# Fitting an antibody to an acidic face of colicin

The surface this antibody covers on the bacterial target, colicin, centres on a helix rich in aspartate and glutamate, with hydrophobic side chains exposed between the charges. The helix ends in a loop, which leads into a neighbouring strand.

The target sequence: MIENKKKLPDWLRLCASLALLGEIYPNIRMVALKLVNKTLILRYYLDREPTEYDFDSIEVVEMEISSLTTRDEILHSNVECLYSNLPIGKLDYLDGAIYARREYNN

The starting antibody Fv: VH: QVQLVQSGAEVKKPGSSVKVSCKASGGTGSSKTISWVRQAPGQGLEWMGRILMKRGLPNYAQKFQGRVTITADESTSTAYMELSSLRSEDTAVYYCASKVYIPPKPSSRFAIWGQGTMVTVSS VL: DIQMTQSPSSLSASVGDRVTITCRASQGNDEYFAWYQQKPGKAPKLLIYDGSKLQTGVPSRFSGSGSGTDFTFTISSLQPEDIATYYCQQRDLFEVTFGGGTKVEIK

Co-folded model of the target and the binder:
Amino acid sequence: MIENKKKLPDWLRLCASLALLGEIYPNIRMVALKLVNKTLILRYYLDREPTEYDFDSIEVVEMEISSLTTRDEILHSNVECLYSNLPIGKLDYLDGAIYARREYNN
Amino acid sequence: QVQLVQSGAEVKKPGSSVKVSCKASGGTGSSKTISWVRQAPGQGLEWMGRILMKRGLPNYAQKFQGRVTITADESTSTAYMELSSLRSEDTAVYYCASKVYIPPKPSSRFAIWGQGTMVTVSS
Amino acid sequence: DIQMTQSPSSLSASVGDRVTITCRASQGNDEYFAWYQQKPGKAPKLLIYDGSKLQTGVPSRFSGSGSGTDFTFTISSLQPEDIATYYCQQRDLFEVTFGGGTKVEIK
């Protein structure tokens, strides 16, 4: 079920999508964002437990977003890498997903 | 485990530049992000900037923008901090530091520190 | 810029005393708040991360609490080896900021 939530700003969708170019790898199931009071939550959902590889990747995306934004837009950020085996439709999309892996329910 | 080893002490004249190196060994816990923090004698800690070594992507503190250049050589696991147009106020111990990741999220905590490099600026 | 006000700048206490240090940030709601111990001639050592979590190998007499802009660091029973300067740390997306430090001495 899609819950009622605020739409991600278009500028943030664009910045985050640009930051993800070249950073998507097979283990990423979904990339979700939330922006509240200039605090960004950036979340990877993974198909395995997180390793240093995943934390390095999400920090790249965080730093690239910072290069495309200002303190008036985003002041704080929190990044998260989470393993989940839930069906993709049950993952918490926060304020919106900017990437969702195609998954087959066989 | 992971150790950060810095280059030796330097004595510099005002107006010159200094370049300090920071070599990571051990592999784990060196999260590919190295920060630079300085401490003038009797003073507190001051963050200068950081670099994502894999991408060579730096961020700088606003105070140092335009004077600091942070670079990396991933093949040698070495980060560099160069500070230009040195003044006597730049006399300090310069540390590199690395963070450690603990799931479910990384943190900006600095769990691993280099030994420090004393830079003295005097005529 | 985040500005950090750490209080007090110094204190003197007896072995066994409870010691409390505070930090106030000018802005932000940063969950990545940390506390460091620094002994003379040494690099800082991480004690508390994420506001309240103990780093591995840190004695349980050290604790952190707080949220938002106000954070507290406590030594429940001061020991002789705790003589050091303590720093708080917060970050925003662009910069990391340290407090001014608190020098702790034994009377």

Binder residues are marked HC (heavy chain) or LC (light chain), and unmarked residues belong to the target. Numbering is sequential along each chain. All structures and binding effects here are computed predictions rather than laboratory measurements.

At the outset, the HC loops cover the helix from F55 to E64, while the third LC loop reaches from E62 to L75. Each mutant is built on the running best and compared with it, and its changes carry forward only if it is superior.

## The helix and the loop beyond it

What does HC L57K/LC F94R do, when the leucine only grazes M63 and E64 and the phenylalanine lies against S66, T69, T70 and R71? The modelled interface improves, making this the running best. HC K57 forms a salt bridge with E64, which HC R55 gives up. LC R94 hydrogen-bonds to the backbone of S66, T69 and I74. Arginine plausibly suits the exposed carbonyls at a helix end, though either change could supply the gain.

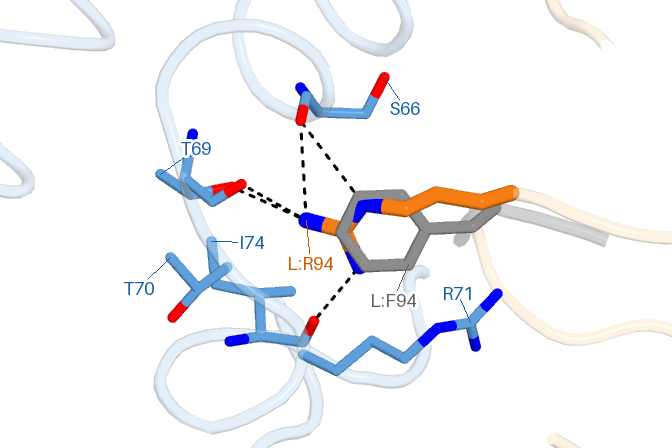
LC F94R beside S66, T69 and I74, with the old side chain gray, the new one orange and target residues blue. Dashes in these pictures mark polar contacts in a single prediction; the discussion ignores those that don't recur across predictions.

How does HC S30R with LC G28H/R94M fare? The serine has no lasting contact, the glycine skims H76, and the arginine makes those backbone bonds. This mutant is inferior by the score. HC R30 hardly reaches the target, LC H28 gains a backbone hydrogen bond with H76, and LC M94 only rests on S66. Methionine's side chain cannot donate hydrogen bonds, a likely source of the loss.

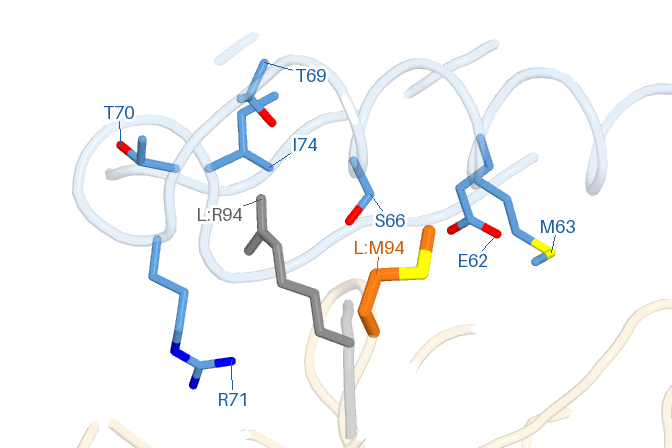
LC R94M among S66, T69, T70 and I74.

Next, what about HC P104Y/P106V with LC D92E? HC P104 brushes F55, C81 and L82, HC P106 sits on F55 and V79, and the aspartate pairs with R71 while touching L75. The result is a tie. The tyrosine meets L82 and makes a backbone bond with C81, to no net benefit, while valine and glutamate reproduce the old contacts.

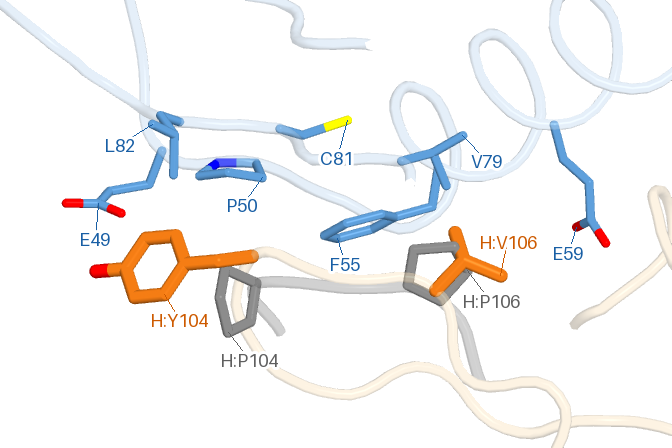
HC P104Y/P106V near F55, V79, C81 and L82.

What follows from HC T28E/L52V with LC D92L? These replace a hydrogen bond donor to E52, a leucine against V60 and M63, and the aspartate paired with R71. The modelled interface holds level. The E52 bond goes, HC V52 keeps only V60, and LC L92 trades the salt bridge for contact with H76. Either the lost contacts matter little, or gains such as a bond from HC Y101 to D56 offset them.

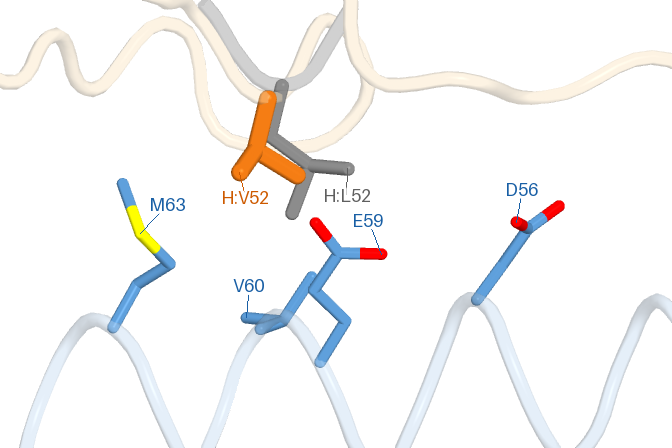
HC L52V beside V60 and M63.

## Along the strand

Does HC P104F with LC G28Y/L93H alter the fit? The proline and glycine touch the target only lightly, whereas LC L93 nestles among E62, S66 and I74 and bonds backbone to backbone with L75. The combination is expected to hurt. The antibody shifts, neither HC F104 nor LC Y28 finds a stable partner, and LC H93 meets S66 and H76 without the L75 bond. A flat, polar ring may fit this niche poorly.

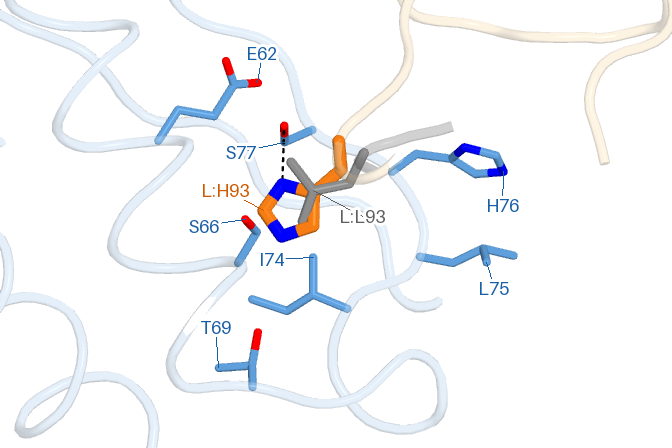
LC L93H amid E62, S66, I74, L75 and H76.

And HC P104T/P106I with LC D92E, which revisits the prolines near F55 and the acid facing R71? The score barely moves. HC T104 grazes F55, HC I106 lies against F55 and E59, and LC E92 keeps the salt bridge. HC position 106 seems to accept several aliphatic side chains.

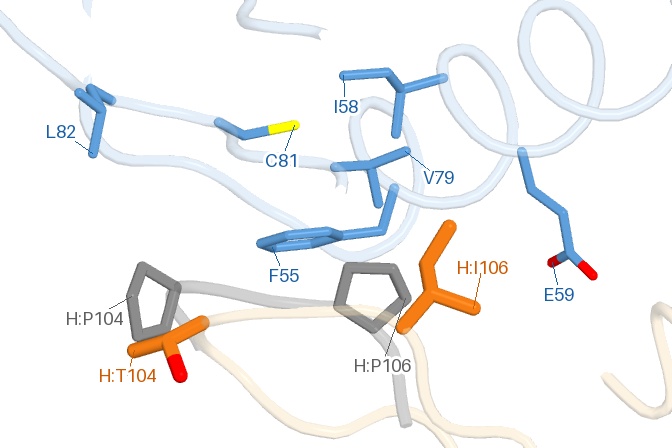
HC P104T/P106I near F55, E59 and V79.

What happens with HC T28I/K105I plus LC Y32P? The threonine hydrogen-bonds to E52, the lysine skims F55, V79 and E80, and the tyrosine bonds to the backbone of S77. The predicted effect is neutral. Both hydrogen bonds vanish and HC I105 merely brushes F55, but HC R55 regains E64 and HC P103 meets T51, which may compensate.

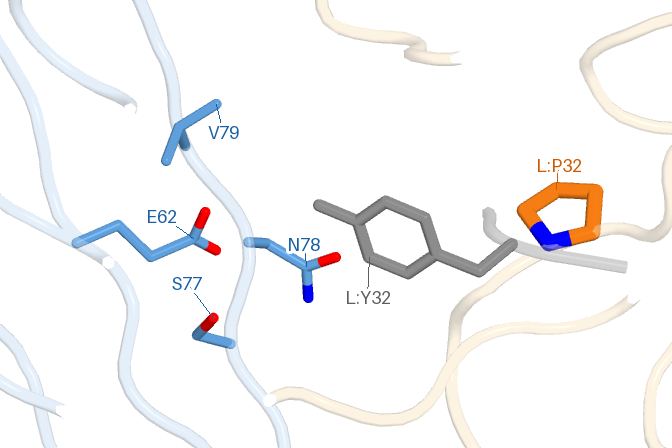
LC Y32P beside S77, N78 and V79.

## The start and middle of the helix

Where does HC K99R/Y101F with LC Y32P land? Beforehand, the lysine pairs with E59, HC Y101 leans on F55, and LC Y32 bonds to S77. It draws level with the running best. HC R99 bridges both D56 and E59, and HC F101 spreads over T51, E52 and F55, while LC P32 loses touch with the strand. Gains on one chain may cancel losses on the other.

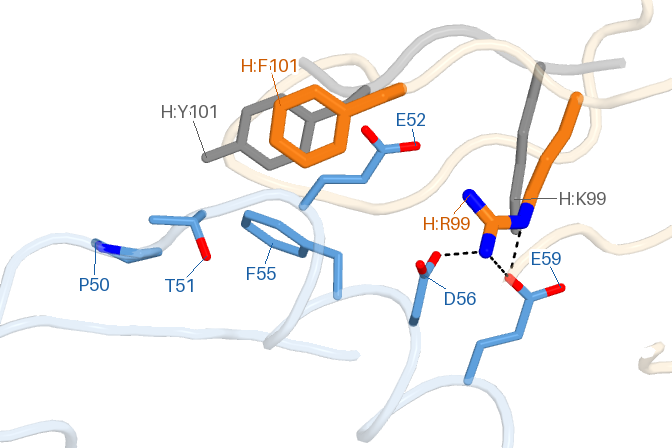
HC K99R/Y101F facing E52, F55, D56 and E59.

What of HC T28L/K99R, again replacing the partners of E52 and E59? It is expected neither to help nor to hurt. The leucine makes no stable contact, and this time the arginine bridges only E59. Either positive side chain appears adequate there.

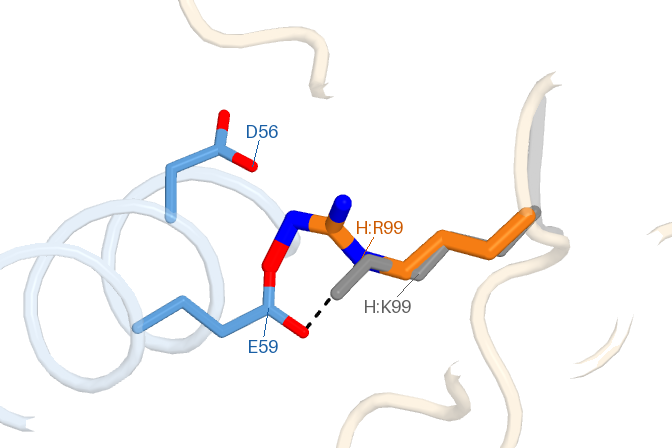
HC K99R next to D56 and E59.

How about HC S31N/LC E95G, where the serine grazes D56 and the glutamate forms a salt bridge with R71? The modelled interface deteriorates. The asparagine makes only glancing contacts, the glycine cannot pair with R71, and neighbouring LC R94 loses its bond to the S66 backbone. Removing a charge and adding flexibility may together unsettle this LC loop.

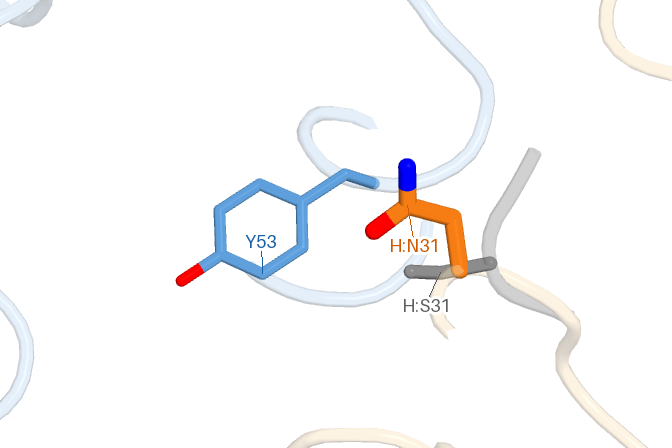
HC S31N near Y53, with the old binder overlaid on the new pose.

## Around the third light-chain loop

What comes of HC P104W with LC D92L/L93H? The proline lies lightly against the target, the aspartate pairs with R71, and the leucine occupies the niche by I74. The mutant is inferior by the score. The antibody adopts a different pose in which none of the new residues holds a contact. Since LC D92L is tolerated in an earlier mutant, suspicion falls on the histidine, although both mutants carrying it also put a large ring at HC position 104.

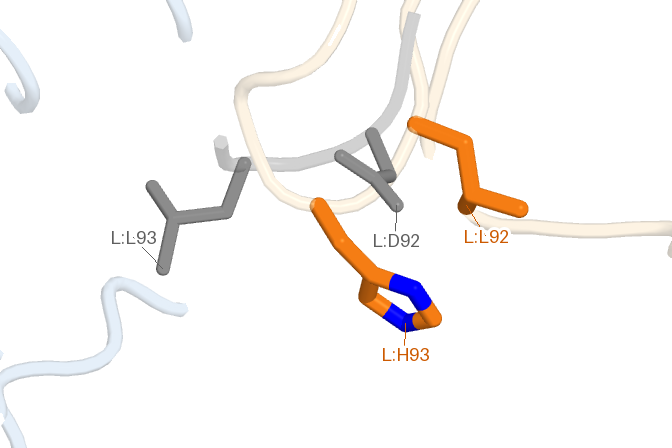
LC D92L/L93H, with the old binder superimposed on the new pose.

How does the design respond to LC R91V/R94L, replacing one arginine paired with E62 and another bonded to the backbone around T69? These changes are expected to hurt badly. No reliable pose emerges, so new contacts cannot be described. Losing two positive, hydrogen-bonding side chains against an acidic surface is a plausible cause.

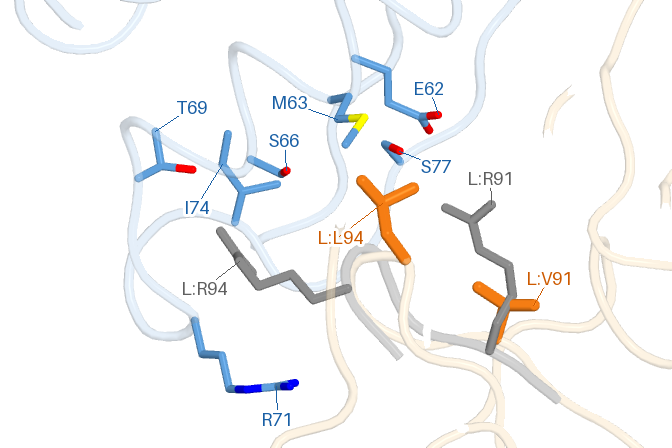
LC R91V/R94L placed on the earlier design's pose, near E62, S66 and T69.

What does HC K54I with LC D92E/L93I bring? The lysine has no regular partner, while the LC pair engages R71 and the niche by I74. The modelled interface improves, and all three changes enter the running best. HC I54 settles on D56 and V60, LC E92 retains R71, and LC I93 preserves the L75 backbone bond while extending its packing along L75, H76 and S77. With LC D92E already seen in two ties, the isoleucines' added packing is the likelier explanation.

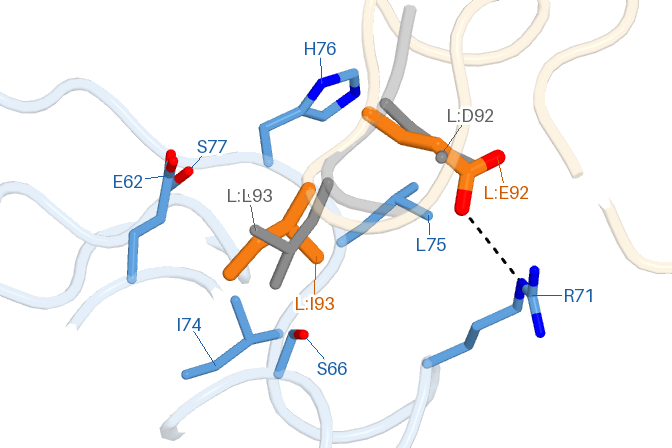
LC D92E/L93I alongside R71, I74, L75, H76 and S77.

What is the effect of LC R91S/I93F/E95G? The arginine engages E62 and H76, the isoleucine lines the strand, and the glutamate pairs with R71. This mutant is far inferior by the score. Serine and glycine hold no contacts, and phenylalanine reaches I65 but lacks the L75 backbone bond. Lost salt bridges and an oversized ring could both contribute.

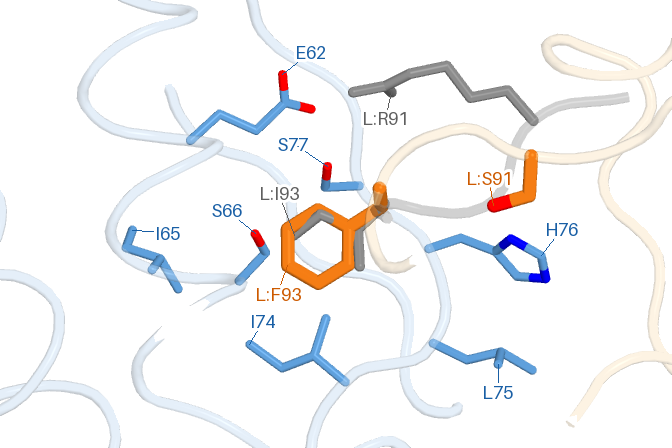
LC R91S/I93F among E62, I65, I74 and L75.

## The first and second loops, on helix and strand

What happens under HC K32Q/P103V with LC N29P? The lysine now pairs with E52 and contacts D56, partly through a backbone hydrogen bond, while the proline rests on F55 and the asparagine skims H76. The modelled interface deteriorates sharply. HC Q32 scarcely reaches D56, and HC I54 also loses that residue, though the other two changed positions keep their contacts. A looser hold around D56 may matter, as may loop shapes altered by removing one proline and adding another.

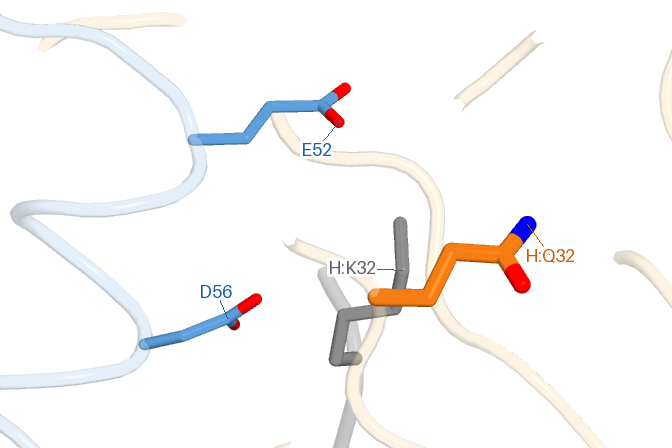
HC K32Q beside E52 and D56.

How does HC T33S/L52V compare, trimming a threonine bonded to E59 and a leucine lying over E59, V60 and M63? It is superior by the score and becomes the running best. HC S33 keeps the bond, HC V52 covers D56, E59 and V60, and HC R50 gains a salt bridge with E59 and contact with M63, although HC K32 releases E52. The smaller side chains may make room for HC R50. HC L52V also appears in an earlier tie, so any benefit from it may depend on its neighbours.

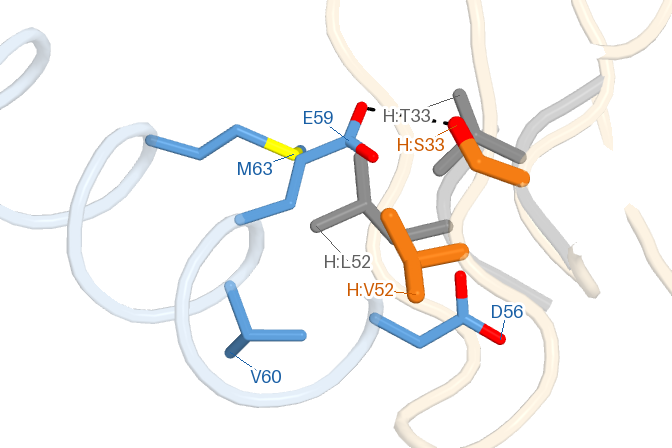
HC T33S/L52V against D56, E59, V60 and M63.

What about HC P58T/S108N with LC Y32F? The proline grazes M63, the serine has no lasting contact, and the tyrosine now touches N78 and bonds to the V79 backbone. The set is expected to help, and it carries forward. HC T58 remains peripheral, HC N108 hydrogen-bonds to N78, and LC F32 lies across T39, H76, S77 and N78. Broader coverage of the strand probably accounts for the gain.

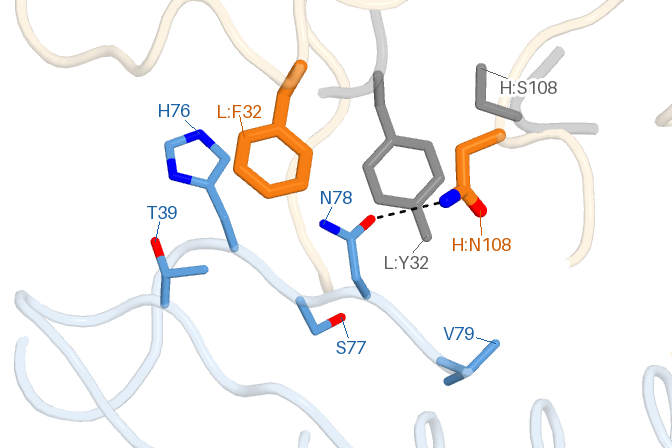
HC S108N/LC Y32F with T39, H76, S77 and N78.

Where does HC P103L/N108K with LC N29R lead, replacing residues that contact F55, N78 and H76 respectively? The score is essentially unchanged, so the running best stands. HC K108 pairs with E62 and LC R29 bonds to T39, but HC L103 leaves F55 and LC F32 loses S77 and N78. The new polar contacts seem only to balance the lost packing.

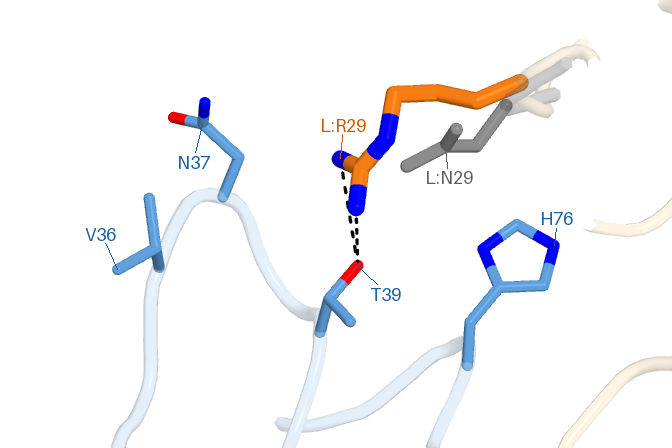
LC N29R near T39 and H76.

## The whole interface

The best design overall carries HC T33S/L52V/K54I/L57K/P58T/S108N and LC Y32F/D92E/L93I/F94R. It is far superior to the start by the score, and its interface is predicted with confidence.

Its sequence: VH: QVQLVQSGAEVKKPGSSVKVSCKASGGTGSSKSISWVRQAPGQGLEWMGRIVMIRGKTNYAQKFQGRVTITADESTSTAYMELSSLRSEDTAVYYCASKVYIPPKPSNRFAIWGQGTMVTVSS VL: DIQMTQSPSSLSASVGDRVTITCRASQGNDEFFAWYQQKPGKAPKLLIYDGSKLQTGVPSRFSGSGSGTDFTFTISSLQPEDIATYYCQQREIREVTFGGGTKVEIK

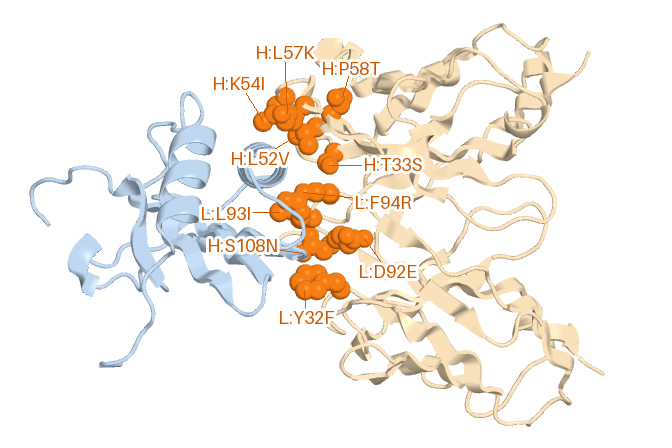
The final complex, with the target pale blue, the binder pale orange and side chains that differ from the start as orange spheres.

Along the helix, the predictions favor positive charges around compact hydrophobic residues. HC R50 and HC K99 meet E59, HC K57 meets E64, and HC R55 reaches nearby E23. HC V52 and HC I54 cover V60, small polar HC S33 bonds to E59, and an aromatic at HC 101 and an aliphatic residue at HC 106 cover F55.

At the loop and strand, they favor arginine at LC 94 to bond with the target backbone, and a branched aliphatic at LC 93 that preserves the backbone bond to L75. LC F32 and HC N108 extend the coverage to N78. An acid at LC 92 suits R71 but appears optional.

They disfavor rings at LC 93, hydrophobic replacements for LC R94, glycine at LC 95, and removing the charge of LC R91 or HC K32. Each warning comes from mutants with several changes, so the blame on any one position remains an inference.